Tuning a two-helix minibinder against FliE

The surface this binder covers is a long, helical face of FliE, a flagellar hook-basal body protein from Photorhabdus laumondii subsp. laumondii. Greasy leucines, valines and methionines run along it, interspersed with polar and charged side chains.

Target sequence: MSIQAIESVLQLMQAQALQAASIAKPLPLQSGFASQLMAAVGKINQTRLNATKRAQDFTLGVPGVELNDVMVEMQKSSIALQIGVQAKNKLTASYQEIMNMQV

Starting binder, 64 residues: MKEFYKKELEKTEELIAEVKAIMEDMRENMDEDSEAFIEIDRIFSALLDVLEESREDFKKLINQ

This is the structural model for those sequences.
């Protein structure tokens, strides 16, 4: 497979993944699809770390941290992870569909 | 609180299993030397790392 063919497959996967990821909010900048996916993984990790810190603060009795706040932040983290996994699954399925059409 | 953390741990373990299964399927069906595989594998590995760290955090919260 030539370098040009690889680049064409990546561009097609990027277009299909962006369309499939419409279940998530659109990102403001669409160039560098791979960079945007890595940034999304980083954002998911930040959300997870914030939720963990809220849980620790609640356990320590930090004023202003309520049980409901901890539960909401952890639910947001869980939803973000589920969305990330779904977008990844759609990317993999799109790649398999392209390869099956060629062979 | 422990029951809530246990439910979140179960969800996390299910996501980890799903990502690992997809990565294994990629290795069986994609050329491991292709740029497409390398880039996709990097993204999935980063997501798996986040999920595994989340699993460890929940284990700590459950035990303490």
């Amino acid at each position: 497979m030539s370098i040009q063919a690889i680049e064409s497959v990546l561009q097609l996967m990027q277009a299909q993944a962006l369309q499939a990821a419409s279940i998530a909010k659109p990102l403001p900048l669409q160039s560098g699809f791979a960079s945007q996916l890595m940034a999304a993984v980083g954002k998911i990790n930040q959300t997870r770390l914030n939720a963990t810190k809220r849980a620790q603060d609640f356990t320590l009795g930090v004023p202003g941290v309520e049980l409901n706040d901890v539960m909401v932040e952890m639910q947001k983290s869980s939803i973000a992870l589920q969305i990330g996994v779904q977008a990844k699954n759609k990317l993999t399925a799109s790649y398999q569909e392209i390869m099956n059409m060629q062979v | 609180m422990k029951e809530f953390y246990k439910k979140e741990l179960e969800k996390t373990e299910e996501l980890i299993a799903e990502v690992k299964a997809i990565m294994e399927d990629m290795r069986e069906n994609m050329d491991e030397d292709s740029e497409a595989f390398i880039e996709i594998d990097r993204i999935f590995s980063a997501l798996l790392d986040v999920l595994e760290e989340s699993r460890e955090d929940f284990k700590k919260l459950i035990n303490q």

Every structure and binding outcome described here is computed, and none has been measured. Each mutant is built on the baseline, the best design so far, and compared with it. Target residues are always marked as FliE's, and all others belong to the binder.

What does L47->T + V50->L + F58->M do? These residues line the binder's second helix, where they rest against FliE's V85, N45 and M74, respectively.

Result: The mutant is predicted to diminish binding, and has no reliable bound arrangement. Putting a polar threonine opposite a valine may contribute, but the three swaps cannot be separated.

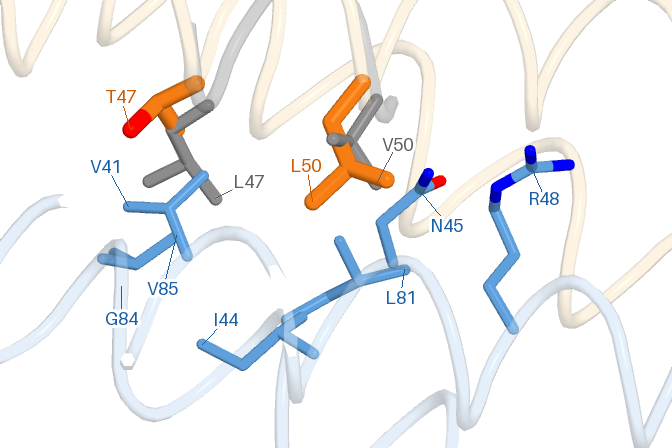
V50->L and L47->T near FliE's V41, N45 and V85, with old side chains in gray, new ones in orange and target residues in blue. The close-ups each come from a single predicted structure, whose polar contacts are dashed; only those that persist from model to model count as bonds in the text.

How about I22->T + S54->D + D57->E? I22, in the first helix, lies against FliE's K88. In the second, S54 touches FliE's R48, while D57 forms a salt bridge with that arginine and a hydrogen bond with FliE's T52.

Result: Predicted binding is about the same, so the baseline stands. The binder shifts, and T22 only grazes the target. D54 gains a salt bridge to FliE's R48 while E57 loses it, so the charge pairing may simply have moved.

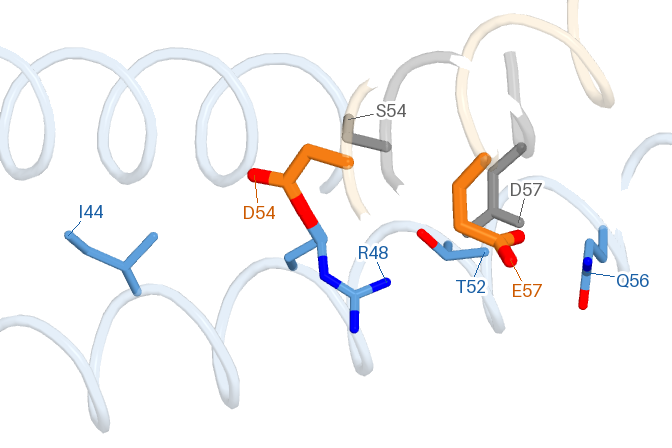
D57->E and S54->D beside FliE's R48, T52 and Q56.

What happens with E18->Y alone? This first-helix glutamate hydrogen bonds to FliE's N89.

Result: The swap is predicted to diminish binding, and the binder cannot be placed with confidence. A bulky ring may be a poor substitute for a flexible, charged side chain here.

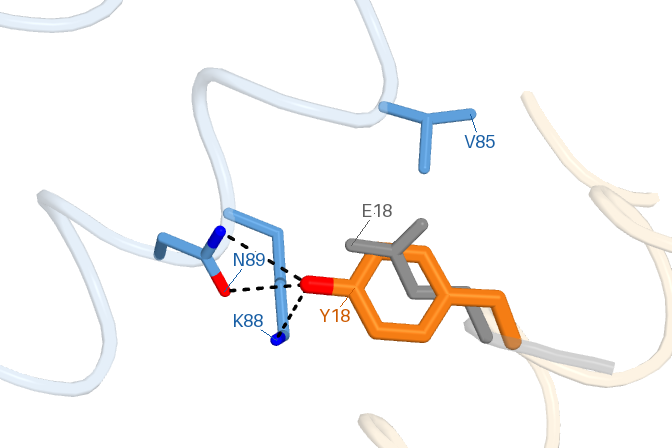
E18->Y with FliE's V85, K88 and N89.

What of A36->D + S45->T + S54->D, all in the second helix? A36 brushes FliE's I6, S45 has no regular partner, and S54 sits against FliE's R48.

Result: This set is predicted to diminish binding, with no dependable contacts to show why. S54->D has already appeared in a neutral mutant, so it is hard to blame that swap alone.

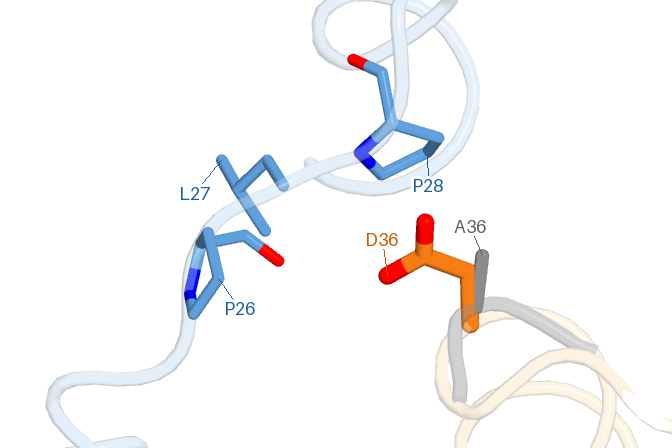
A36->D near FliE's P26, L27 and P28, with the old binder overlaid on the new pose.

Does V50->T make a difference? V50 sits midway along the second helix, against FliE's N45.

Result: It is predicted to diminish binding, and the binder's position becomes uncertain. Threonine has nearly the shape of valine but trades a methyl for a hydroxyl, which suggests that added polarity is unwelcome here.

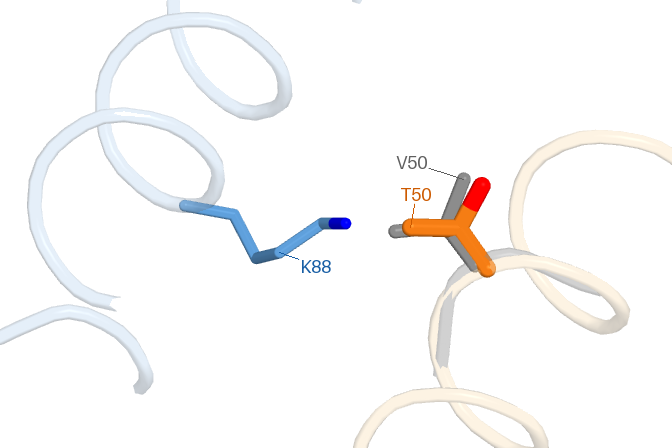
V50->T and FliE's K88, with the old binder overlaid on the new pose.

What comes of E53->K + S54->M + F58->L? Along the second helix, E53 forms a salt bridge with FliE's R48, S54 touches the same arginine, and F58 meets FliE's M74.

Result: The trio is predicted to boost binding and becomes the baseline. M54 reaches across FliE's R48, M74 and L81, while L58 still meets the methionine. K53 lies against the arginine without a salt bridge. The added nonpolar contact may outweigh that loss, though no swap is isolated.

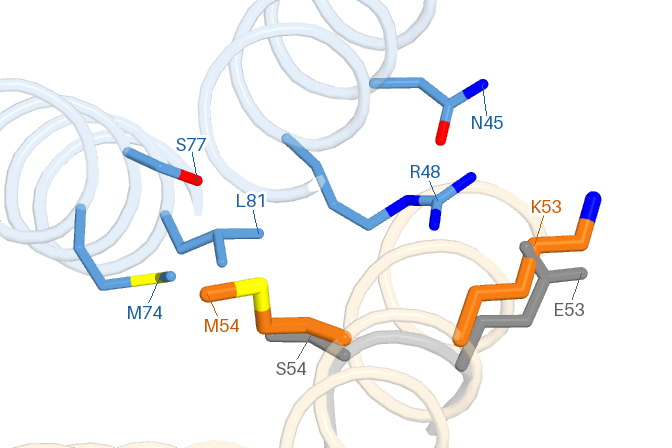
S54->M and E53->K among FliE's R48, M74 and L81.

How does E18->Y + M30->Y + M54->S + D57->L fare? E18 now rests on FliE's V85, and M30, in the connecting loop, has no consistent contact. M54 spans FliE's R48, M74 and L81, and D57 bonds to FliE's R48 and T52.

Result: The mutant is predicted to diminish binding sharply, leaving no trustworthy pose. E18->Y was already unfavorable alone, and removing the methionine's reach and the aspartate's charge may add to the cost.

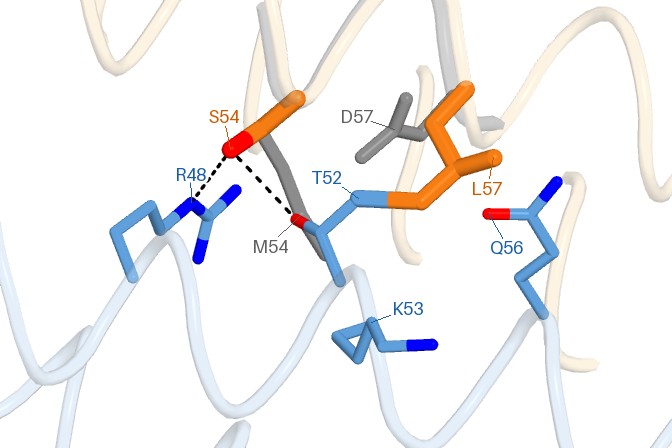
M54->S and D57->L near FliE's R48, T52 and Q56, with the old binder superimposed on the new pose.

And L15->M + I22->Y + L47->S + L61->Y? In the first helix, L15 nestles among FliE's L81, Q82 and V85, and I22 grazes that valine. In the second, L47 presses on the same valine and L61 on FliE's A55.

Result: These swaps are predicted to diminish binding greatly, and no clear pose emerges. Replacing several interface leucines at once probably disturbs the nonpolar fit.

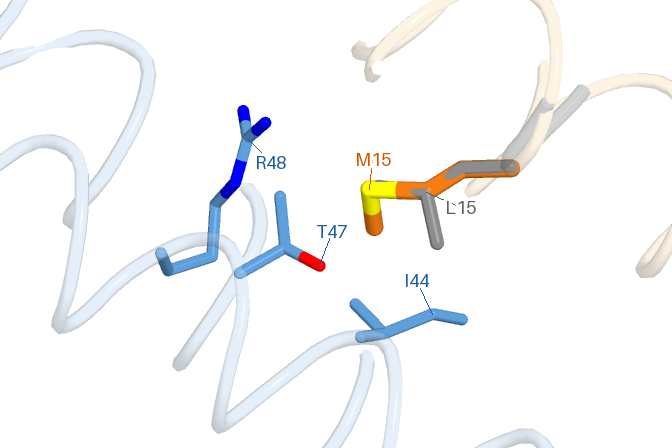
L15->M near FliE's I44, T47 and R48, with the old binder superimposed on the new pose.

What follows from Y5->I + M54->W + D57->G? Y5, early in the first helix, touches FliE's A55 and M74. M54 and D57 both engage FliE's R48 and residues around it.

Result: Predicted binding hardly changes, and the baseline stays. In a shifted pose, W54 covers FliE's R48, A51, M74 and S77, while I5 barely reaches the target and G57 has no lasting contact. The broad ring may offset what the smaller residues give up.

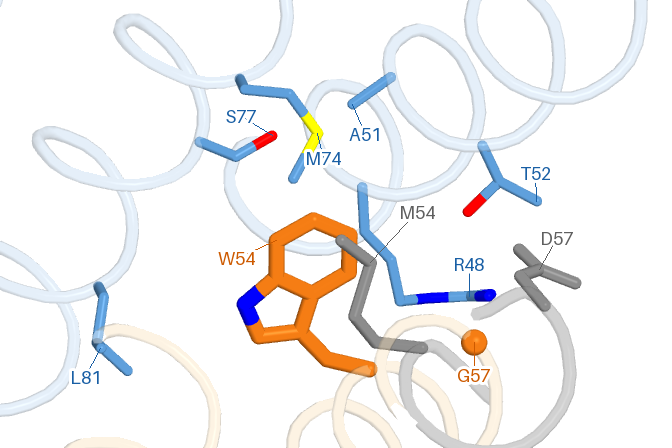
M54->W and D57->G with FliE's R48, A51, T52 and M74.

What is the effect of V19->I? This first-helix valine leans on FliE's V85.

Result: The single swap is predicted to boost binding greatly and is carried forward. I19 lies against FliE's K88 and the binder shifts, bringing M1 onto FliE's M74 and K11 onto FliE's L81, while F4 loses some contacts. The extra carbon may suit the lysine's hydrocarbon stem and favor a better seating of the whole helix.

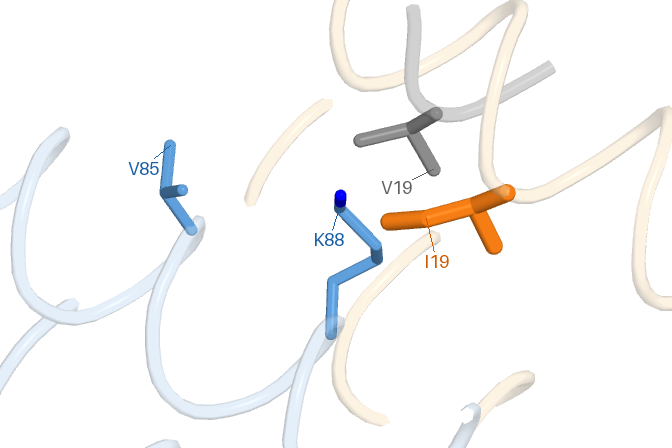
V19->I beside FliE's V85 and K88.

Where does F4->M + I22->T + I40->L lead? F4, near the binder's start, touches FliE's M74, and I22 meets FliE's K88 and T92. I40, in the second helix, contacts FliE's P28 and S94.

Result: The combination is predicted to diminish binding substantially. The binder moves, yet M4 touches FliE's M71 and M74, T22 hydrogen bonds to FliE's K88, and L40 meets FliE's Y95. These contacts do not explain the drop.

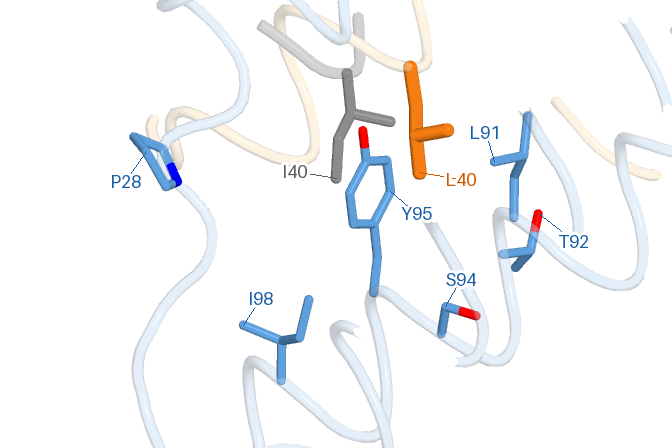
I40->L near FliE's P28, S94 and Y95.

What about F4->M + E8->Q + K11->E + I40->L? F4 and I40 start with the same partners as before. In the first helix, E8 hydrogen bonds to FliE's S78 and K11 rests on FliE's L81.

Result: This mutant is predicted to boost binding slightly, and all four swaps join the baseline. Q8 hydrogen bonds to FliE's S77 and the backbone of FliE's M74. M4 still touches that methionine, L40 meets FliE's P28 and Y95, and E11 makes only faint contact. Glutamine can donate hydrogen bonds where glutamate cannot, a plausible but unisolated source of the gain.

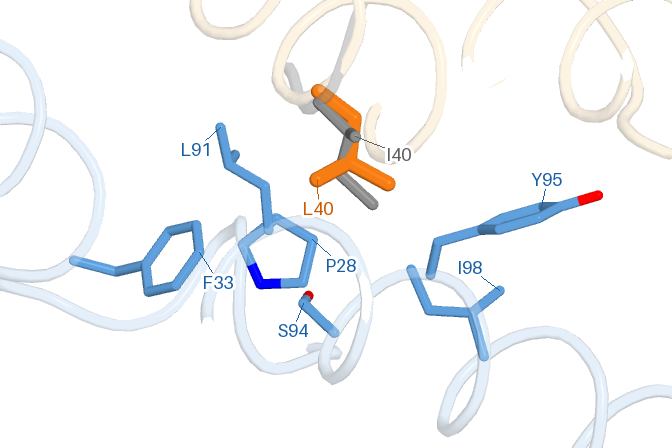
I40->L among FliE's P28, F33, L91 and Y95.

What does I22->T do by itself? I22 still sits against FliE's K88 and T92.

Result: Predicted binding holds level, and the swap is not kept. T22 touches FliE's Y95 instead, so this position seems able to take a smaller, more polar residue.

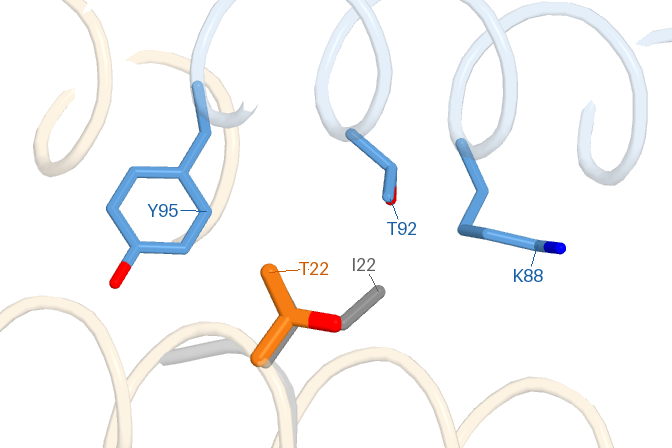
I22->T with FliE's K88, T92 and Y95.

How does I22->T + F44->L + D49->S compare? I22 has the same partners, while in the second helix F44 touches FliE's L91 and D49 has no stable contact.

Result: There is little change in predicted binding, and the baseline remains. T22 hydrogen bonds to FliE's T92, S49 stays unengaged, and L44 keeps the contact with FliE's L91, which apparently does not require an aromatic ring.

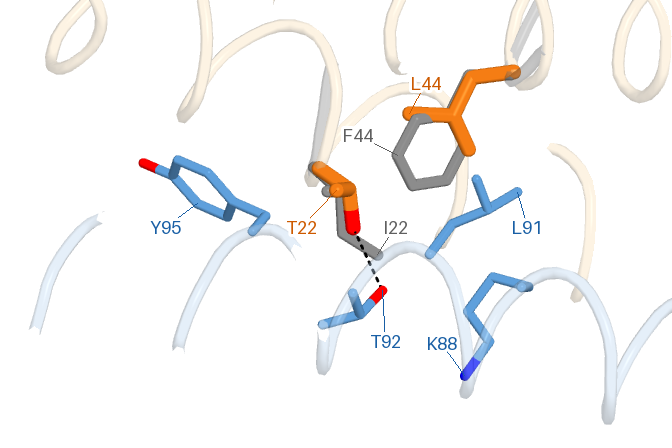
I22->T and F44->L near FliE's K88, L91 and T92.

What happens with E35->W + L47->T + K60->T? Along the second helix, E35 touches FliE's L29, L47 fits among FliE's V41, A87 and K88, and K60 has no regular partner.

Result: The swaps are predicted to diminish binding steeply. T47 keeps only FliE's V41, and the pose changes, with W35 also reaching FliE's L10 and Q14. Every mutant with a small polar residue at position 47 has done worse, which makes lost leucine packing a likely contributor.

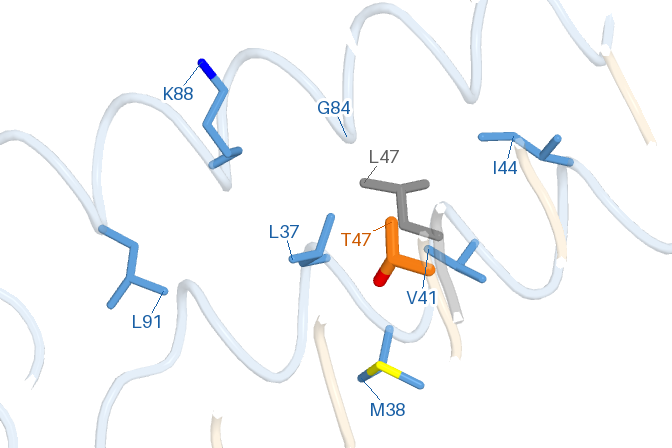
L47->T among FliE's V41, I44, G84 and K88.

Does K60->Y matter on its own? K60 lies near the end of the second helix, without a consistent hold on the target.

Result: Predicted binding is essentially unchanged, so lysine stays. Y60 reaches FliE's Q56, but contacts lapse elsewhere, including that of M4 with FliE's M74, perhaps canceling any benefit.

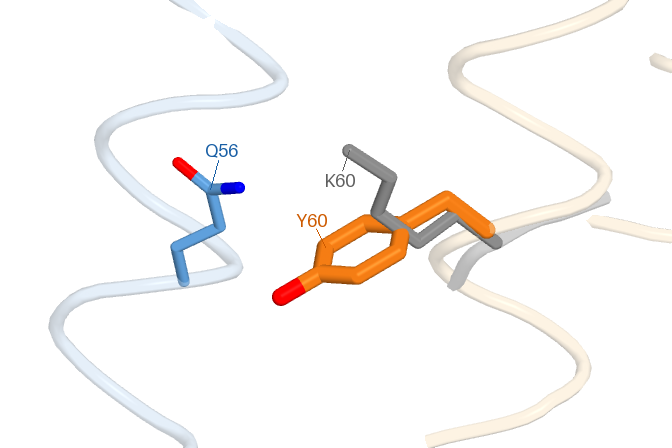
K60->Y beside FliE's Q56.

What of E11->M + I43->V + F44->Y + V50->I? E11 skims FliE's L81. I43 is surrounded by FliE's F33, A34, L37, M38 and L91, F44 shares that last leucine, and V50 meets FliE's V41, I44 and N45.

Result: The mutant is predicted to diminish binding by a wide margin. M11 gains contact, Y44 adds hydrogen bonds and I50 keeps the same partners, but V43 no longer reaches FliE's F33 or M38. Underfilling that greasy cluster may be costly, although the other swaps could share the blame.

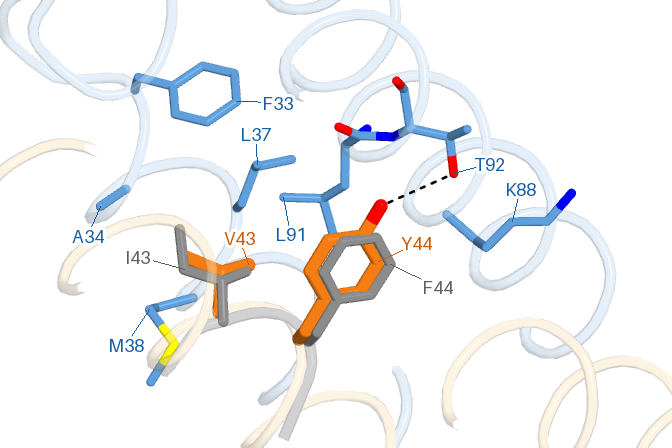
I43->V and F44->Y with FliE's F33, M38, L91 and T92.

How does Q8->H + L15->F + D49->N + M54->H turn out? Q8 bonds to FliE's M74 backbone and S77, and L15 lies on FliE's G84, V85 and K88. D49 is unengaged, and M54 touches FliE's R48 and L81.

Result: Together they are predicted to diminish binding severely. Both histidines hydrogen bond to FliE's S77, but H8 lacks the backbone bond, F15 trades FliE's K88 for its L81, and D25 loses hold of FliE's Y95. Rigid rings may fit this stretch less well than the flexible chains they replace.

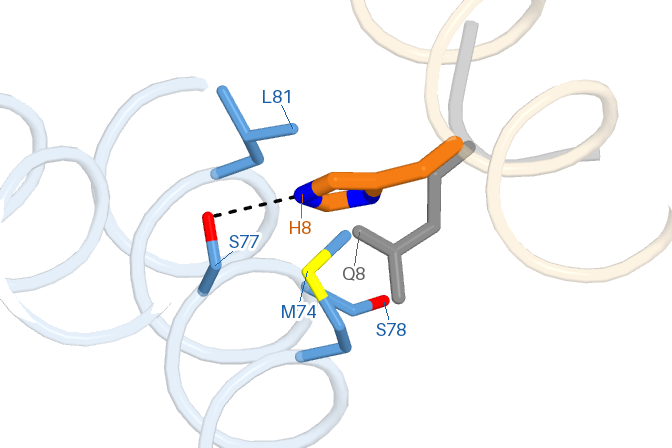
Q8->H near FliE's M74, S77, S78 and L81.

What does M4->L + Q8->E + I22->T + M54->S bring? M4 and Q8 both engage FliE's M74, with Q8 also bonding to FliE's S77. I22 meets FliE's K88 and T92, and M54 spans FliE's R48 and L81.

Result: Predicted binding stays about level, and the baseline is retained. L4 touches FliE's M71 and M74, E8 keeps the serine bond, T22 makes light contact, and S54 keeps only the arginine. Neither Q8 nor M54 appears indispensable in this setting.

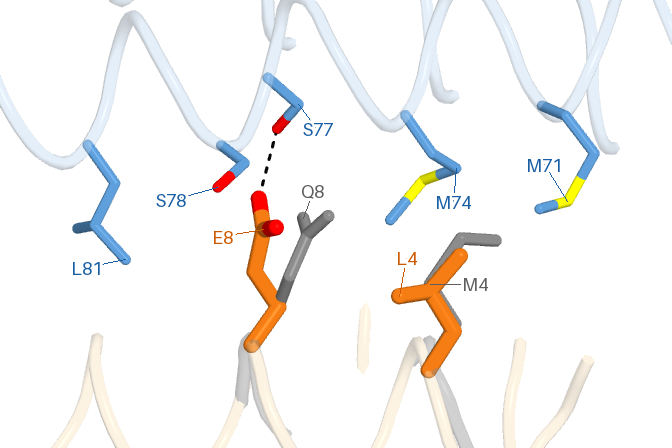
Q8->E and M4->L with FliE's M71, M74 and S77.

The best design overall carries F4->M + E8->Q + K11->E + V19->I + I40->L + E53->K + S54->M + F58->L. These swaps are predicted to boost binding greatly over the start, and the interface is modelled with confidence.

Final sequence: MKEMYKKQLEETEELIAEIKAIMEDMRENMDEDSEAFIELDRIFSALLDVLEKMREDLKKLINQ

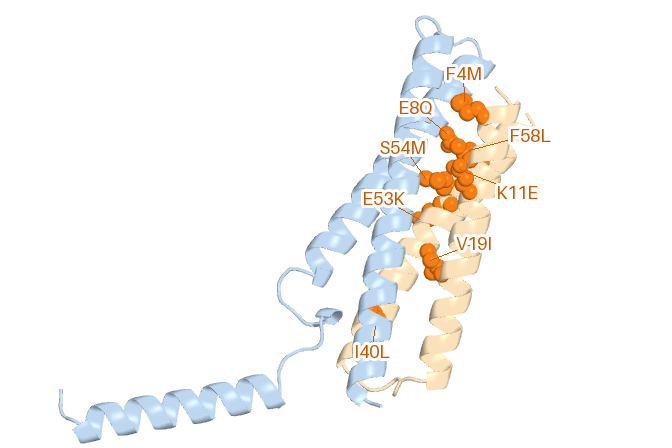
The whole final complex, with FliE in pale blue, the binder in pale orange and side chains that differ from the start as orange spheres.

So what does FliE want from a binder? The predictions favor a closely fitted nonpolar face on both helices. On the first, L15 and I19 gather around FliE's K88, and isoleucine at 19 is the one gain traced to a single swap. E18 forms a salt bridge with the same lysine. On the second, I43 fills the cluster around FliE's F33 and M38, while L47 and V50 cover the area around FliE's V41.

Around that core, the favored design has Q8 bonding to FliE's S77 and M74 backbone, D25 bonding to FliE's Y95, and M54 and D57 engaging FliE's R48. There is some latitude, since positions 8, 54 and 57 all change in mutants with level predicted binding, and threonine at 22 and tyrosine at 60 are each tolerated alone.

The predictions argue most directly against tyrosine at 18 and threonine at 50. With less certainty, because the swaps come in groups, they also disfavor small polar residues at 47, a shorter side chain at 43 and replacing leucine at 15. Extra hydrogen bonds appear in several of the poorest mutants, so they are no guarantee of stronger predicted binding.